The starting design is an 81-residue helical minibinder, modelled against a SET domain-containing protein from Brucella. It lays its third helix along a mostly helical stretch of the target, with its second helix holding one edge of the site.

Target sequence: MTAAPIRYLLSTPSFARNDAEVDFKLRPAPRRRGDKSQWVDGDGIKVRLVSRAANLRGLKQGAEIYVGYGYEHWPLSERIDASILIRMRNFNELAFQNSRI

Starting binder: MSPIEKKFLRLLSEAKTVVKQAIAKLERMLAADPGDKMAQAEHKTTMGLLKRMEKMDLGSVSPYVLILFESIIDALTKFVN

Folding the sequences together gives this model.
């Protein structure tokens, strides 16, 4: 079934609000009062905080990634793992397109 | 040499260079603050990464290894710059 589009912000809980709201101009869209992990961008697409590489498993095809300043505070191994997961999604997308042709 | 093998050698060389630069930065950080536990752990991990990469040859070529090199270069270039 059709899933609503979603985008991800790579950051930490402590930097996420500034990254989203100041740097990327995202509008707060809390699921509940006090939720500091969800926004909406200028396209009307929900943006969710990702603070660990493992949370990128199952990254949806076409999902865009905002790279926040807080991402620079991730351990290097976590940043390498996140890059692998993002690049593996792009690699699988290209392989799928080529197999249809 | 095939195009994928040429890309492997270029990316391996570039990844080794940036890994060595990251190690040098971590060593400077540890000289300034020897008690920095995060830098200690990242130094140990990064040293191990370099040691593994030094043992790689064309027998290691795979799509995953190329992605690994690109990911190392991306993450560590931002760290060293």
């Amino acid at each position: 079934m059709t899933a609503a589009p979603i985008r991800y912000l790579l950051s930490t809980p402590s930097f996420a609000r500034n990254d989203a709201e100041v740097d990327f101009k995202l509008r707060p869209a809390p699921r509940r009062r006090g939720d500091k992990s969800q926004w909406v961008d200028g396209d009307g697409i929900k943006v969710r905080l990702v603070s660990r590489a493992a949370n990128l498993r199952g990254l949806k095809q076409g999902a865009e990634i905002y790279v926040g300043y807080g991402y620079e505070h991730w351990p290097l191994s976590e940043r390498i793992d996140a890059s692998i997961l993002i690049r593996m999604r792009n690699f699988n997308e290209l392989a799928f397109q080529n197999s249809r042709i | 040499m095939s195009p994928i093998e040429k890309k492997f050698l270029r990316l391996l060389s570039e990844a080794k260079t940036v890994v060595k630069q990251a190690i040098a930065k971590l060593e400077r950080m540890l000289a300034a603050d020897p008690g920095d536990k995060m830098a200690q752990a990242e130094h140990k991990t990064t040293m191990g990464l370099l040691k593994r990469m030094e043992k790689m040859d064309l027998g290691s070529v795979s799509p995953y290894v190329l992605i690994l090199f690109e990911s190392i270069i991306d993450a560590l270039t931002k760290f060293v710059n």

On helix 3, binder Ile67 rests against target Ile84, Arg87, Met88 and Phe91, while binder Glu70 forms a salt bridge with that arginine. Binder Ser71 hydrogen-bonds to target Ser83 and the backbone of Ile84. Farther along, the binder's Ile72, Ala75 and Leu76 gather around target Ile80. The target has its own Leu76, which meets binder Phe79 and, from helix 2, Glu42.

All structures and outcomes here are computed, so each verdict comes from a prediction rather than an experiment. Each mutant is built from and compared with the best design so far, called the parent, and swaps always refer to the binder.

The mutant p.Ala75His is less likely to bind, by the model. Alanine's methyl group sits against target Arg79 and Ile80, and with histidine the binder cannot be placed reliably. The ring may be too bulky or too polar for that spot.

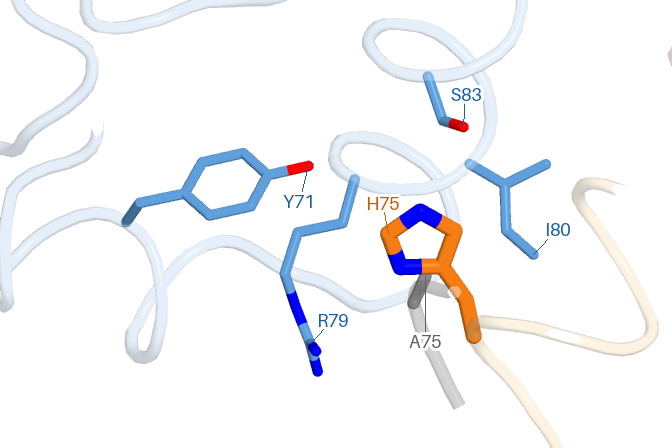
The swap p.Ala75His near target Arg79, Ile80 and Ser83, with the old side chain in gray, the new one in orange and target residues in blue. Dashes in these pictures mark polar contacts in a single prediction; the description keeps to bonds found in a majority of the models.

With p.Ile72Tyr/p.Asp74Glu, the model finds binding far less likely. In the parent, Ile72 leans on target Ile80 and Asp74 just reaches target Ser83 and Arg87, whereas the mutant has no dependable arrangement. A large, polar-tipped ring could disrupt the contact between the isoleucines, but this pair alone cannot assign blame.

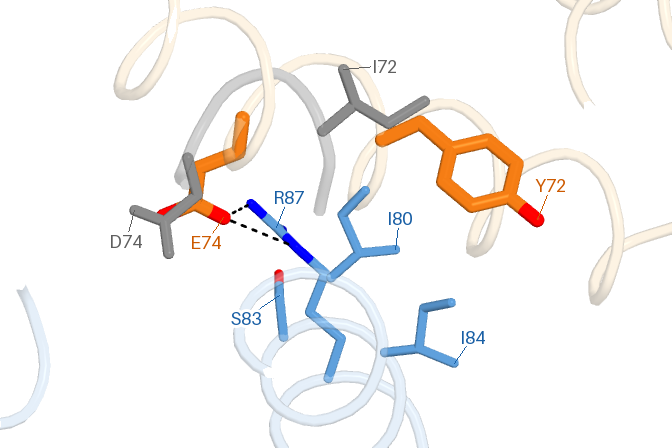
The swaps p.Ile72Tyr/p.Asp74Glu beside target Ile80, Ser83, Ile84 and Arg87.

The swap p.Ser71Glu makes predicted binding far less likely. Serine lies close enough to the target helix to hydrogen-bond with its backbone. Glutamate probably forces a long, charged group into that narrow space, and the binder's placement becomes uncertain.

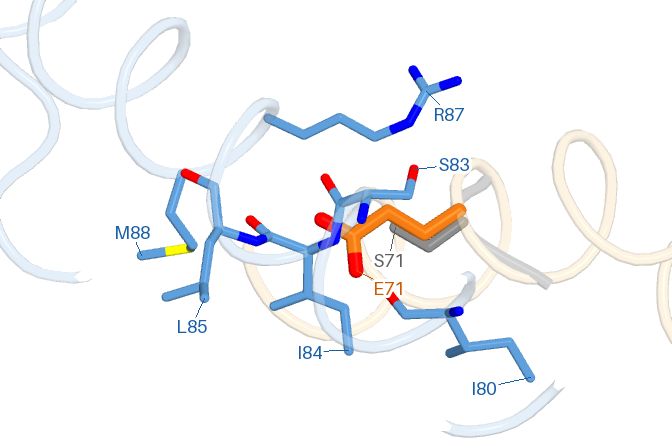
The swap p.Ser71Glu laid onto the parent's pose, among target Ile80, Ser83, Ile84 and Arg87.

By the model, p.Glu42Thr/p.Leu68Phe is far less likely to bind. Glu42 normally touches target Pro75 and Leu76 and hydrogen-bonds to the latter's backbone, while Leu68 on helix 3 grazes target Ile80 and Ile84. No trustworthy complex emerges. Branched threonine might miss the hydrogen bond, phenylalanine might crowd the interface, or both.

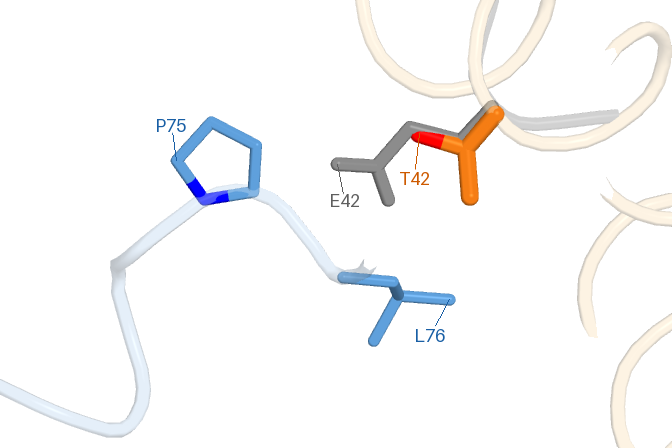
The swap p.Glu42Thr overlaid on the parent's pose, next to target Pro75 and Leu76.

Combining p.Ile67Val/p.Glu70Asn leaves the design far less likely to bind in the prediction. Valine trims a side chain that covers target Ile84, Met88 and Phe91, and asparagine removes the charge that pairs with target Arg87. Either loss could explain why the model no longer settles on a placement.

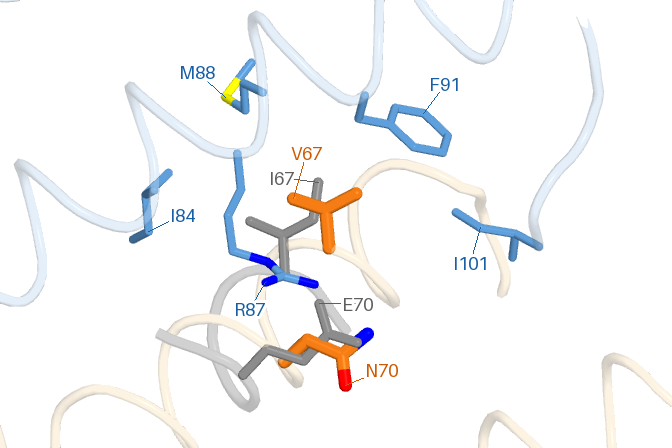
The swaps p.Ile67Val/p.Glu70Asn with target Ile84, Arg87, Met88 and Phe91.

On its own, p.Asp74Glu is more likely to bind, by the model, and becomes the parent. Where aspartate only brushes target Ser83 and Arg87, glutamate hydrogen-bonds to the serine and forms a salt bridge with the arginine. One extra methylene seems to supply the reach. Binder Lys78 also gains a salt bridge to target Glu72. This points to Tyr72 as the trouble in the earlier pair.

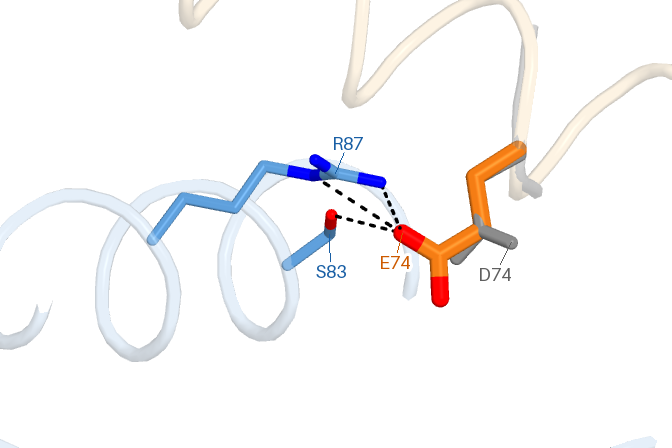
The swap p.Asp74Glu beside target Ser83 and Arg87.

The model rates p.Tyr64Gly less likely to bind. Tyr64, early in helix 3, only skims target Met88, and glycine keeps no steady contact. The distant bridge from binder Lys78 to target Glu72 disappears too, so flexible glycine may be loosening the helix.

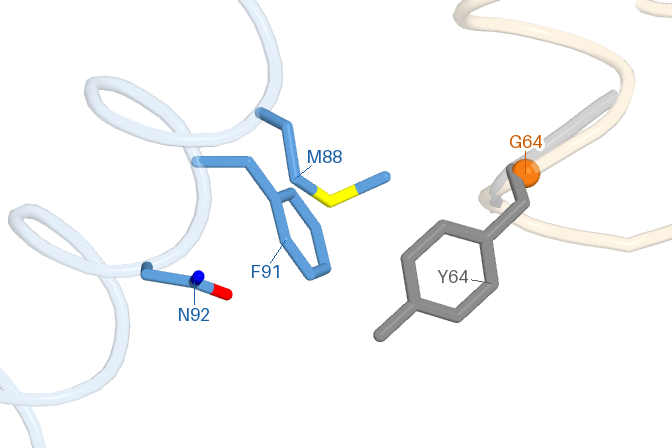
The swap p.Tyr64Gly near target Met88, Phe91 and Asn92.

For p.Glu42Tyr, computed binding is far less likely. The parent's glutamate reaches the backbone of target Leu76, but the tyrosine mutant has no reliable docking position. A rigid aromatic ring is probably too large for so close an approach.

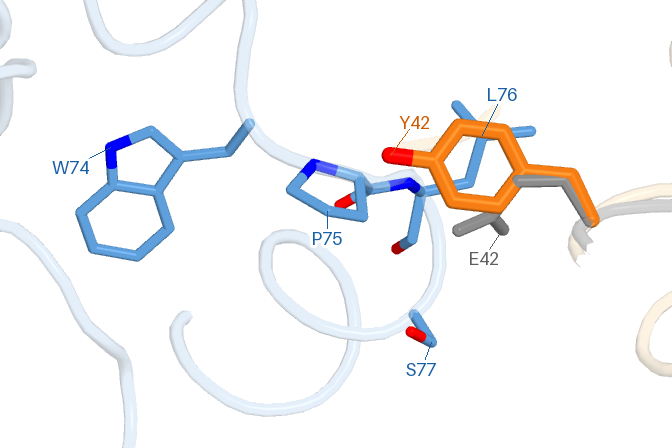
The swap p.Glu42Tyr laid onto the parent's pose, with target Trp74, Pro75, Leu76 and Ser77.

Taken alone, p.Leu68Phe is less likely to bind, by the model. Phenylalanine presses on target Ile84, which leucine hardly reaches, but binder Ile72 loses its contact with target Ile80. The larger side chain appears to gain its contact at a neighbour's expense.

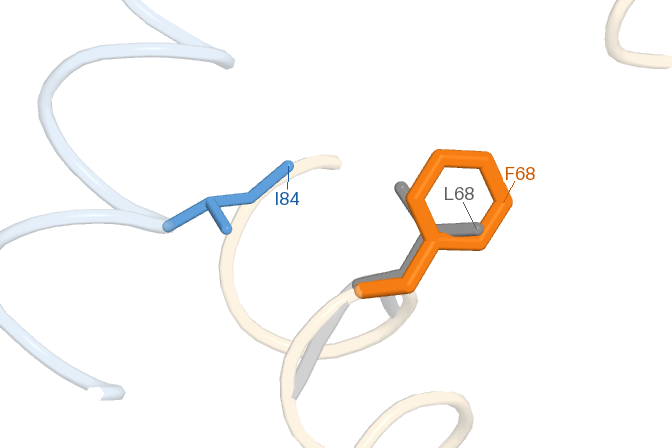
The swap p.Leu68Phe next to target Ile84.

The charge reversal p.Glu70Lys makes binding far less likely in the model. Glu70 pairs with target Arg87, and lysine puts a positive charge opposite that positive side chain. Repulsion in place of attraction plausibly explains why no convincing complex forms.

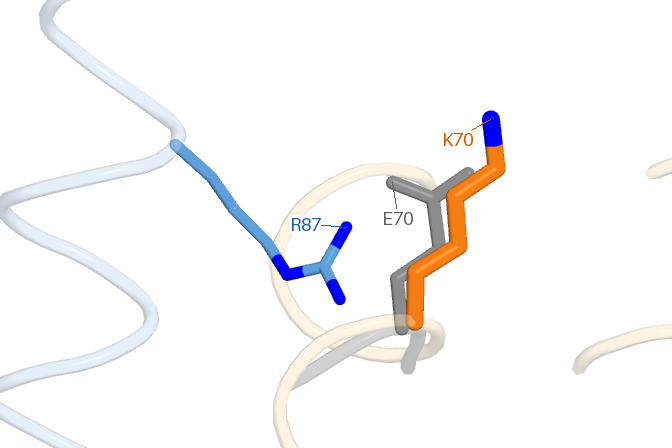
The swap p.Glu70Lys overlaid on the parent's pose, beside target Arg87.

The mutant p.Ser71His comes out far less likely to bind, by the model. Histidine can make hydrogen bonds, but its ring probably cannot fit where serine meets target Ser83 and Ile84. The binder's position is left unresolved.

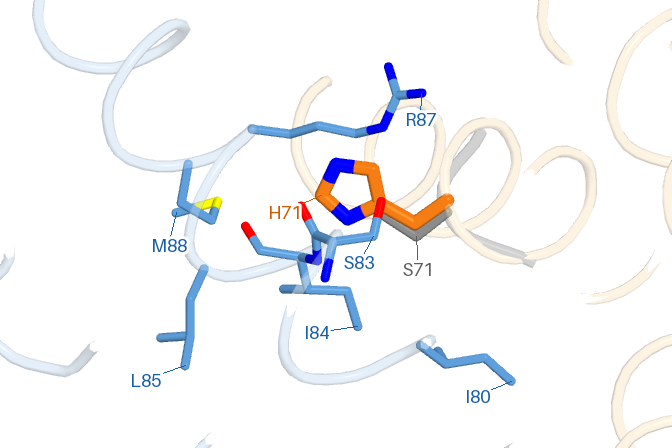
The swap p.Ser71His laid onto the parent's pose, among target Ile80, Ser83, Ile84 and Arg87.

Predicted binding becomes less likely with p.Tyr64Lys. Lysine lies against target Met88 more fully than tyrosine does. However, binder Pro63 and Ile67 both let go of target Phe91, and binder Glu70 loses its packing against target Arg87. Those losses seem to outweigh the local gain.

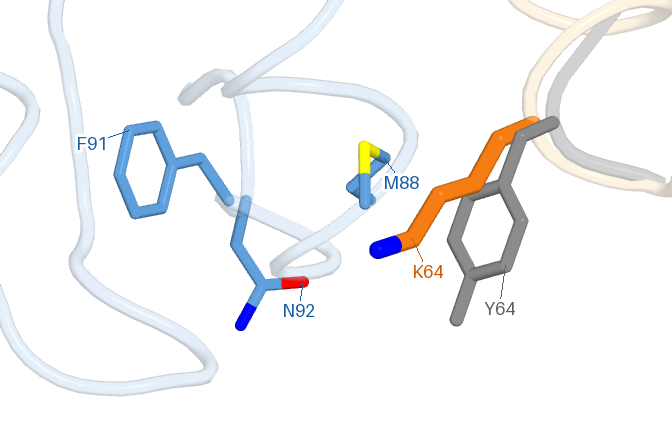
The swap p.Tyr64Lys near target Met88, Phe91 and Asn92.

The model judges p.Tyr64Phe/p.Ser71Asp far less likely to bind. The first swap removes a hydroxyl near target Met88, the second puts a charge against target Ser83 and Ile84, and the resulting complex is uncertain. Earlier results at position 71 make aspartate the stronger suspect, though neither swap is tested alone.

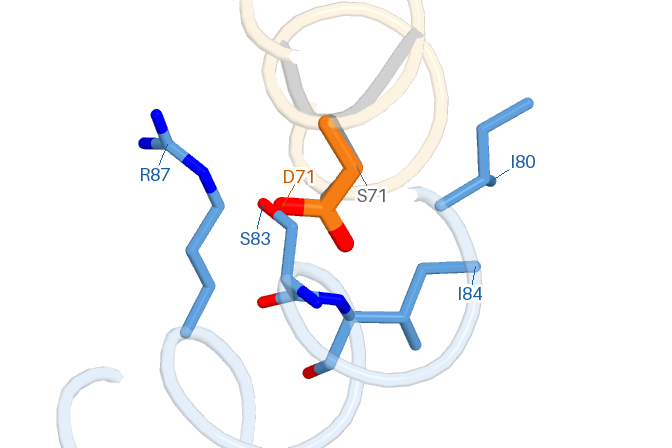
The swap p.Ser71Asp overlaid on the parent's pose, with target Ile80, Ser83, Ile84 and Arg87.

With p.Phe79Tyr, the design is less likely to bind, by the model. Both rings rest on target Leu76 from the end of helix 3, so the contacts do not explain the difference.

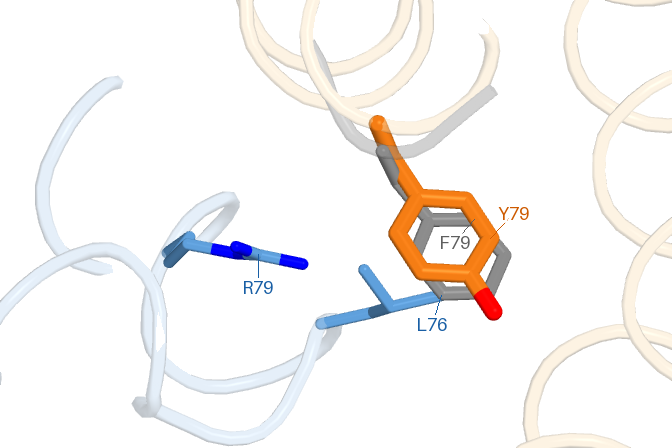
The swap p.Phe79Tyr beside target Leu76 and Arg79.

The model finds p.Glu42Asp far more likely to bind, and the swap joins Glu74 in the parent. Aspartate gives up target Pro75 but keeps both the packing and the backbone hydrogen bond at target Leu76. Meanwhile, binder Met38 gains contact with target His73, and binder Thr45 with target Ser77. Making the same bond with a shorter side chain may draw helix 2 closer to the target.

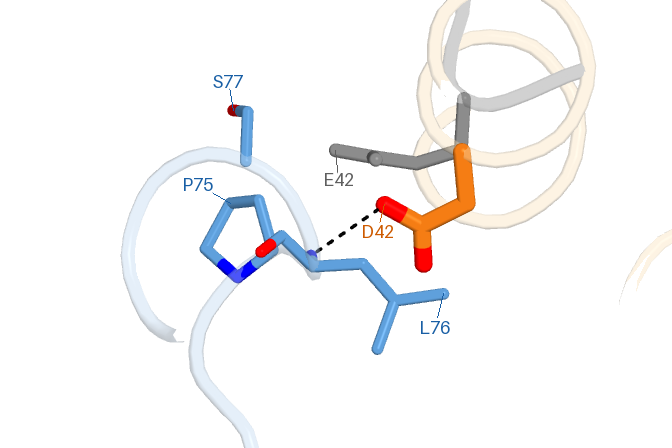
The swap p.Glu42Asp with target Pro75, Leu76 and Ser77.

The charge reversal p.Lys78Asp leaves predicted binding about as likely as before, so the parent keeps lysine. The salt bridge to target Glu72 gives way to a faint touch on target Arg79, while binder Met38 picks up target Pro75. Either this bridge near the end of helix 3 contributes little, or the new contact offsets its loss.

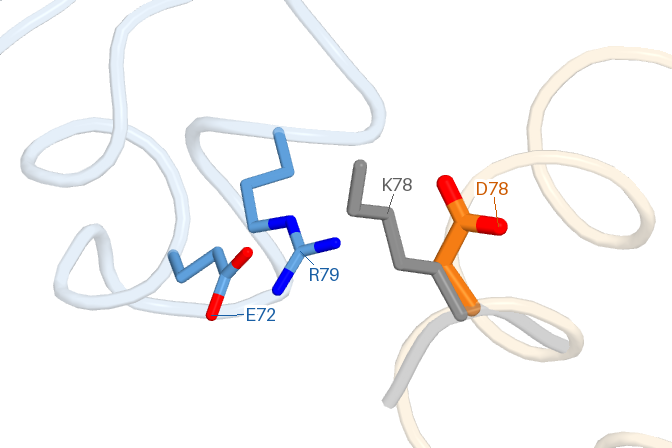
The swap p.Lys78Asp near target Glu72 and Arg79.

By the model, p.Leu30Met/p.Asp57Asn is about as likely to bind as the parent, and it is not carried forward. Position 30 is in helix 1 and position 57 is in a loop. Neither has a lasting contact with the target before or after, which fits the neutral result.

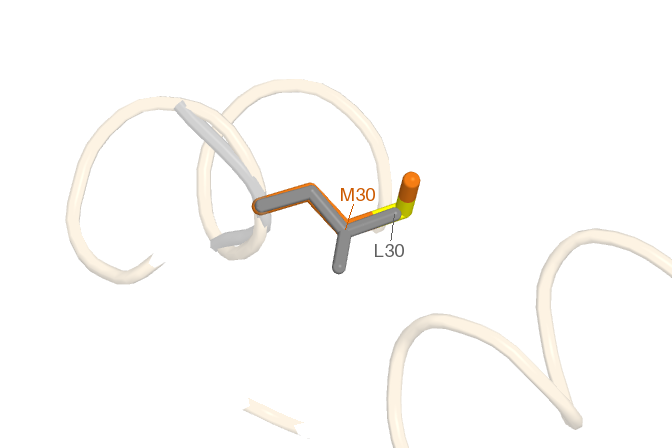
The swap p.Leu30Met, with no target residue close enough to draw.

Binding is computed to be far less likely for p.Ser71Leu. Leucine adds bulk and lacks a hydroxyl to bond with target Ser83 or the Ile84 backbone, and the model cannot seat the binder with any certainty. Acidic, aromatic and aliphatic replacements all fare badly here, suggesting a need for something both small and polar.

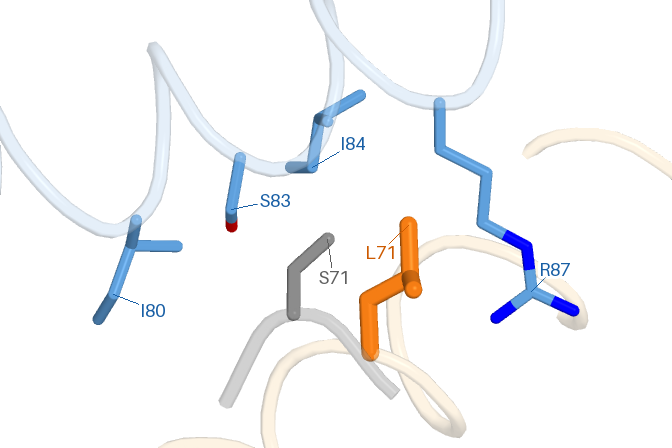
The swap p.Ser71Leu among target Ile80, Ser83, Ile84 and Arg87.

The pair p.Asp42Asn/p.Ala75Val is more likely to bind, by the model, and becomes the parent. Asparagine preserves aspartate's contacts with target Leu76, so that hydrogen bond apparently needs no charge. Valine reaches both target Arg79 and Ile80, whereas the outgoing parent's alanine touches only the arginine. Elsewhere, binder Met38 moves from target His73 to Pro75, and binder Leu76 loses target Ile80. Fuller packing by valine is a plausible benefit, but the credit cannot be divided between the swaps.

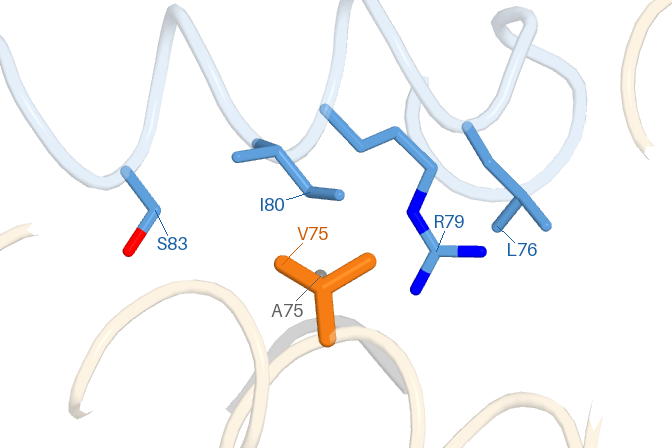
The swap p.Ala75Val with target Leu76, Arg79, Ile80 and Ser83.

That mutant is the best design overall. It differs from the start by p.Glu42Asn/p.Asp74Glu/p.Ala75Val and is far more likely to bind, by the model, with a confidently predicted interface.

Final binder: MSPIEKKFLRLLSEAKTVVKQAIAKLERMLAADPGDKMAQANHKTTMGLLKRMEKMDLGSVSPYVLILFESIIEVLTKFVN

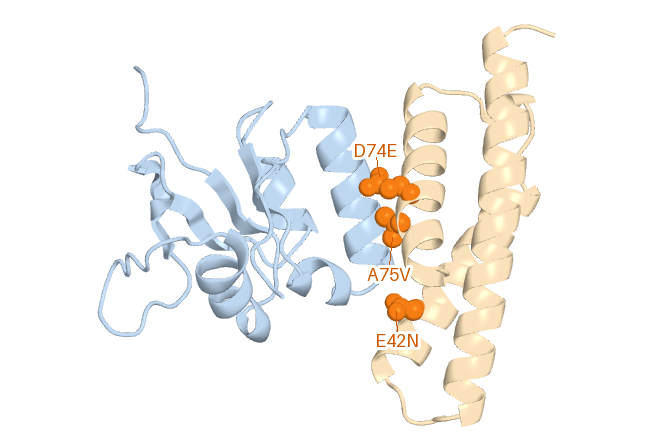
The whole final complex, with the target in pale blue, the binder in pale orange and side chains that differ from the start as orange spheres.

For this target, the predictions favor a helix with a closely fitted polar centre. Binder position 71 should stay serine, against target Ser83 and the Ile84 backbone, with glutamates at 70 and 74 to pair with target Arg87. Nonpolar side chains flank that centre: binder Ile67 on target Ile84 and Met88, binder Ile72 and a compact residue such as Val75 on target Ile80, and binder Phe79 on target Leu76. Tyrosine at binder position 64 does better than glycine or lysine. On helix 2, the model prefers a short aspartate or asparagine at 42, bonded to the backbone of target Leu76, with binder Met38 and Thr45 making contact on either side.

The predictions argue against anything larger than serine at 71, a positive charge at 70, new rings at 42, 68, 75 and probably 72, and an added hydroxyl at 79. The charge at 78 appears to matter much less. The favored changes are modest ones, adjusting a side chain's size by a carbon or two while keeping its polar or nonpolar character.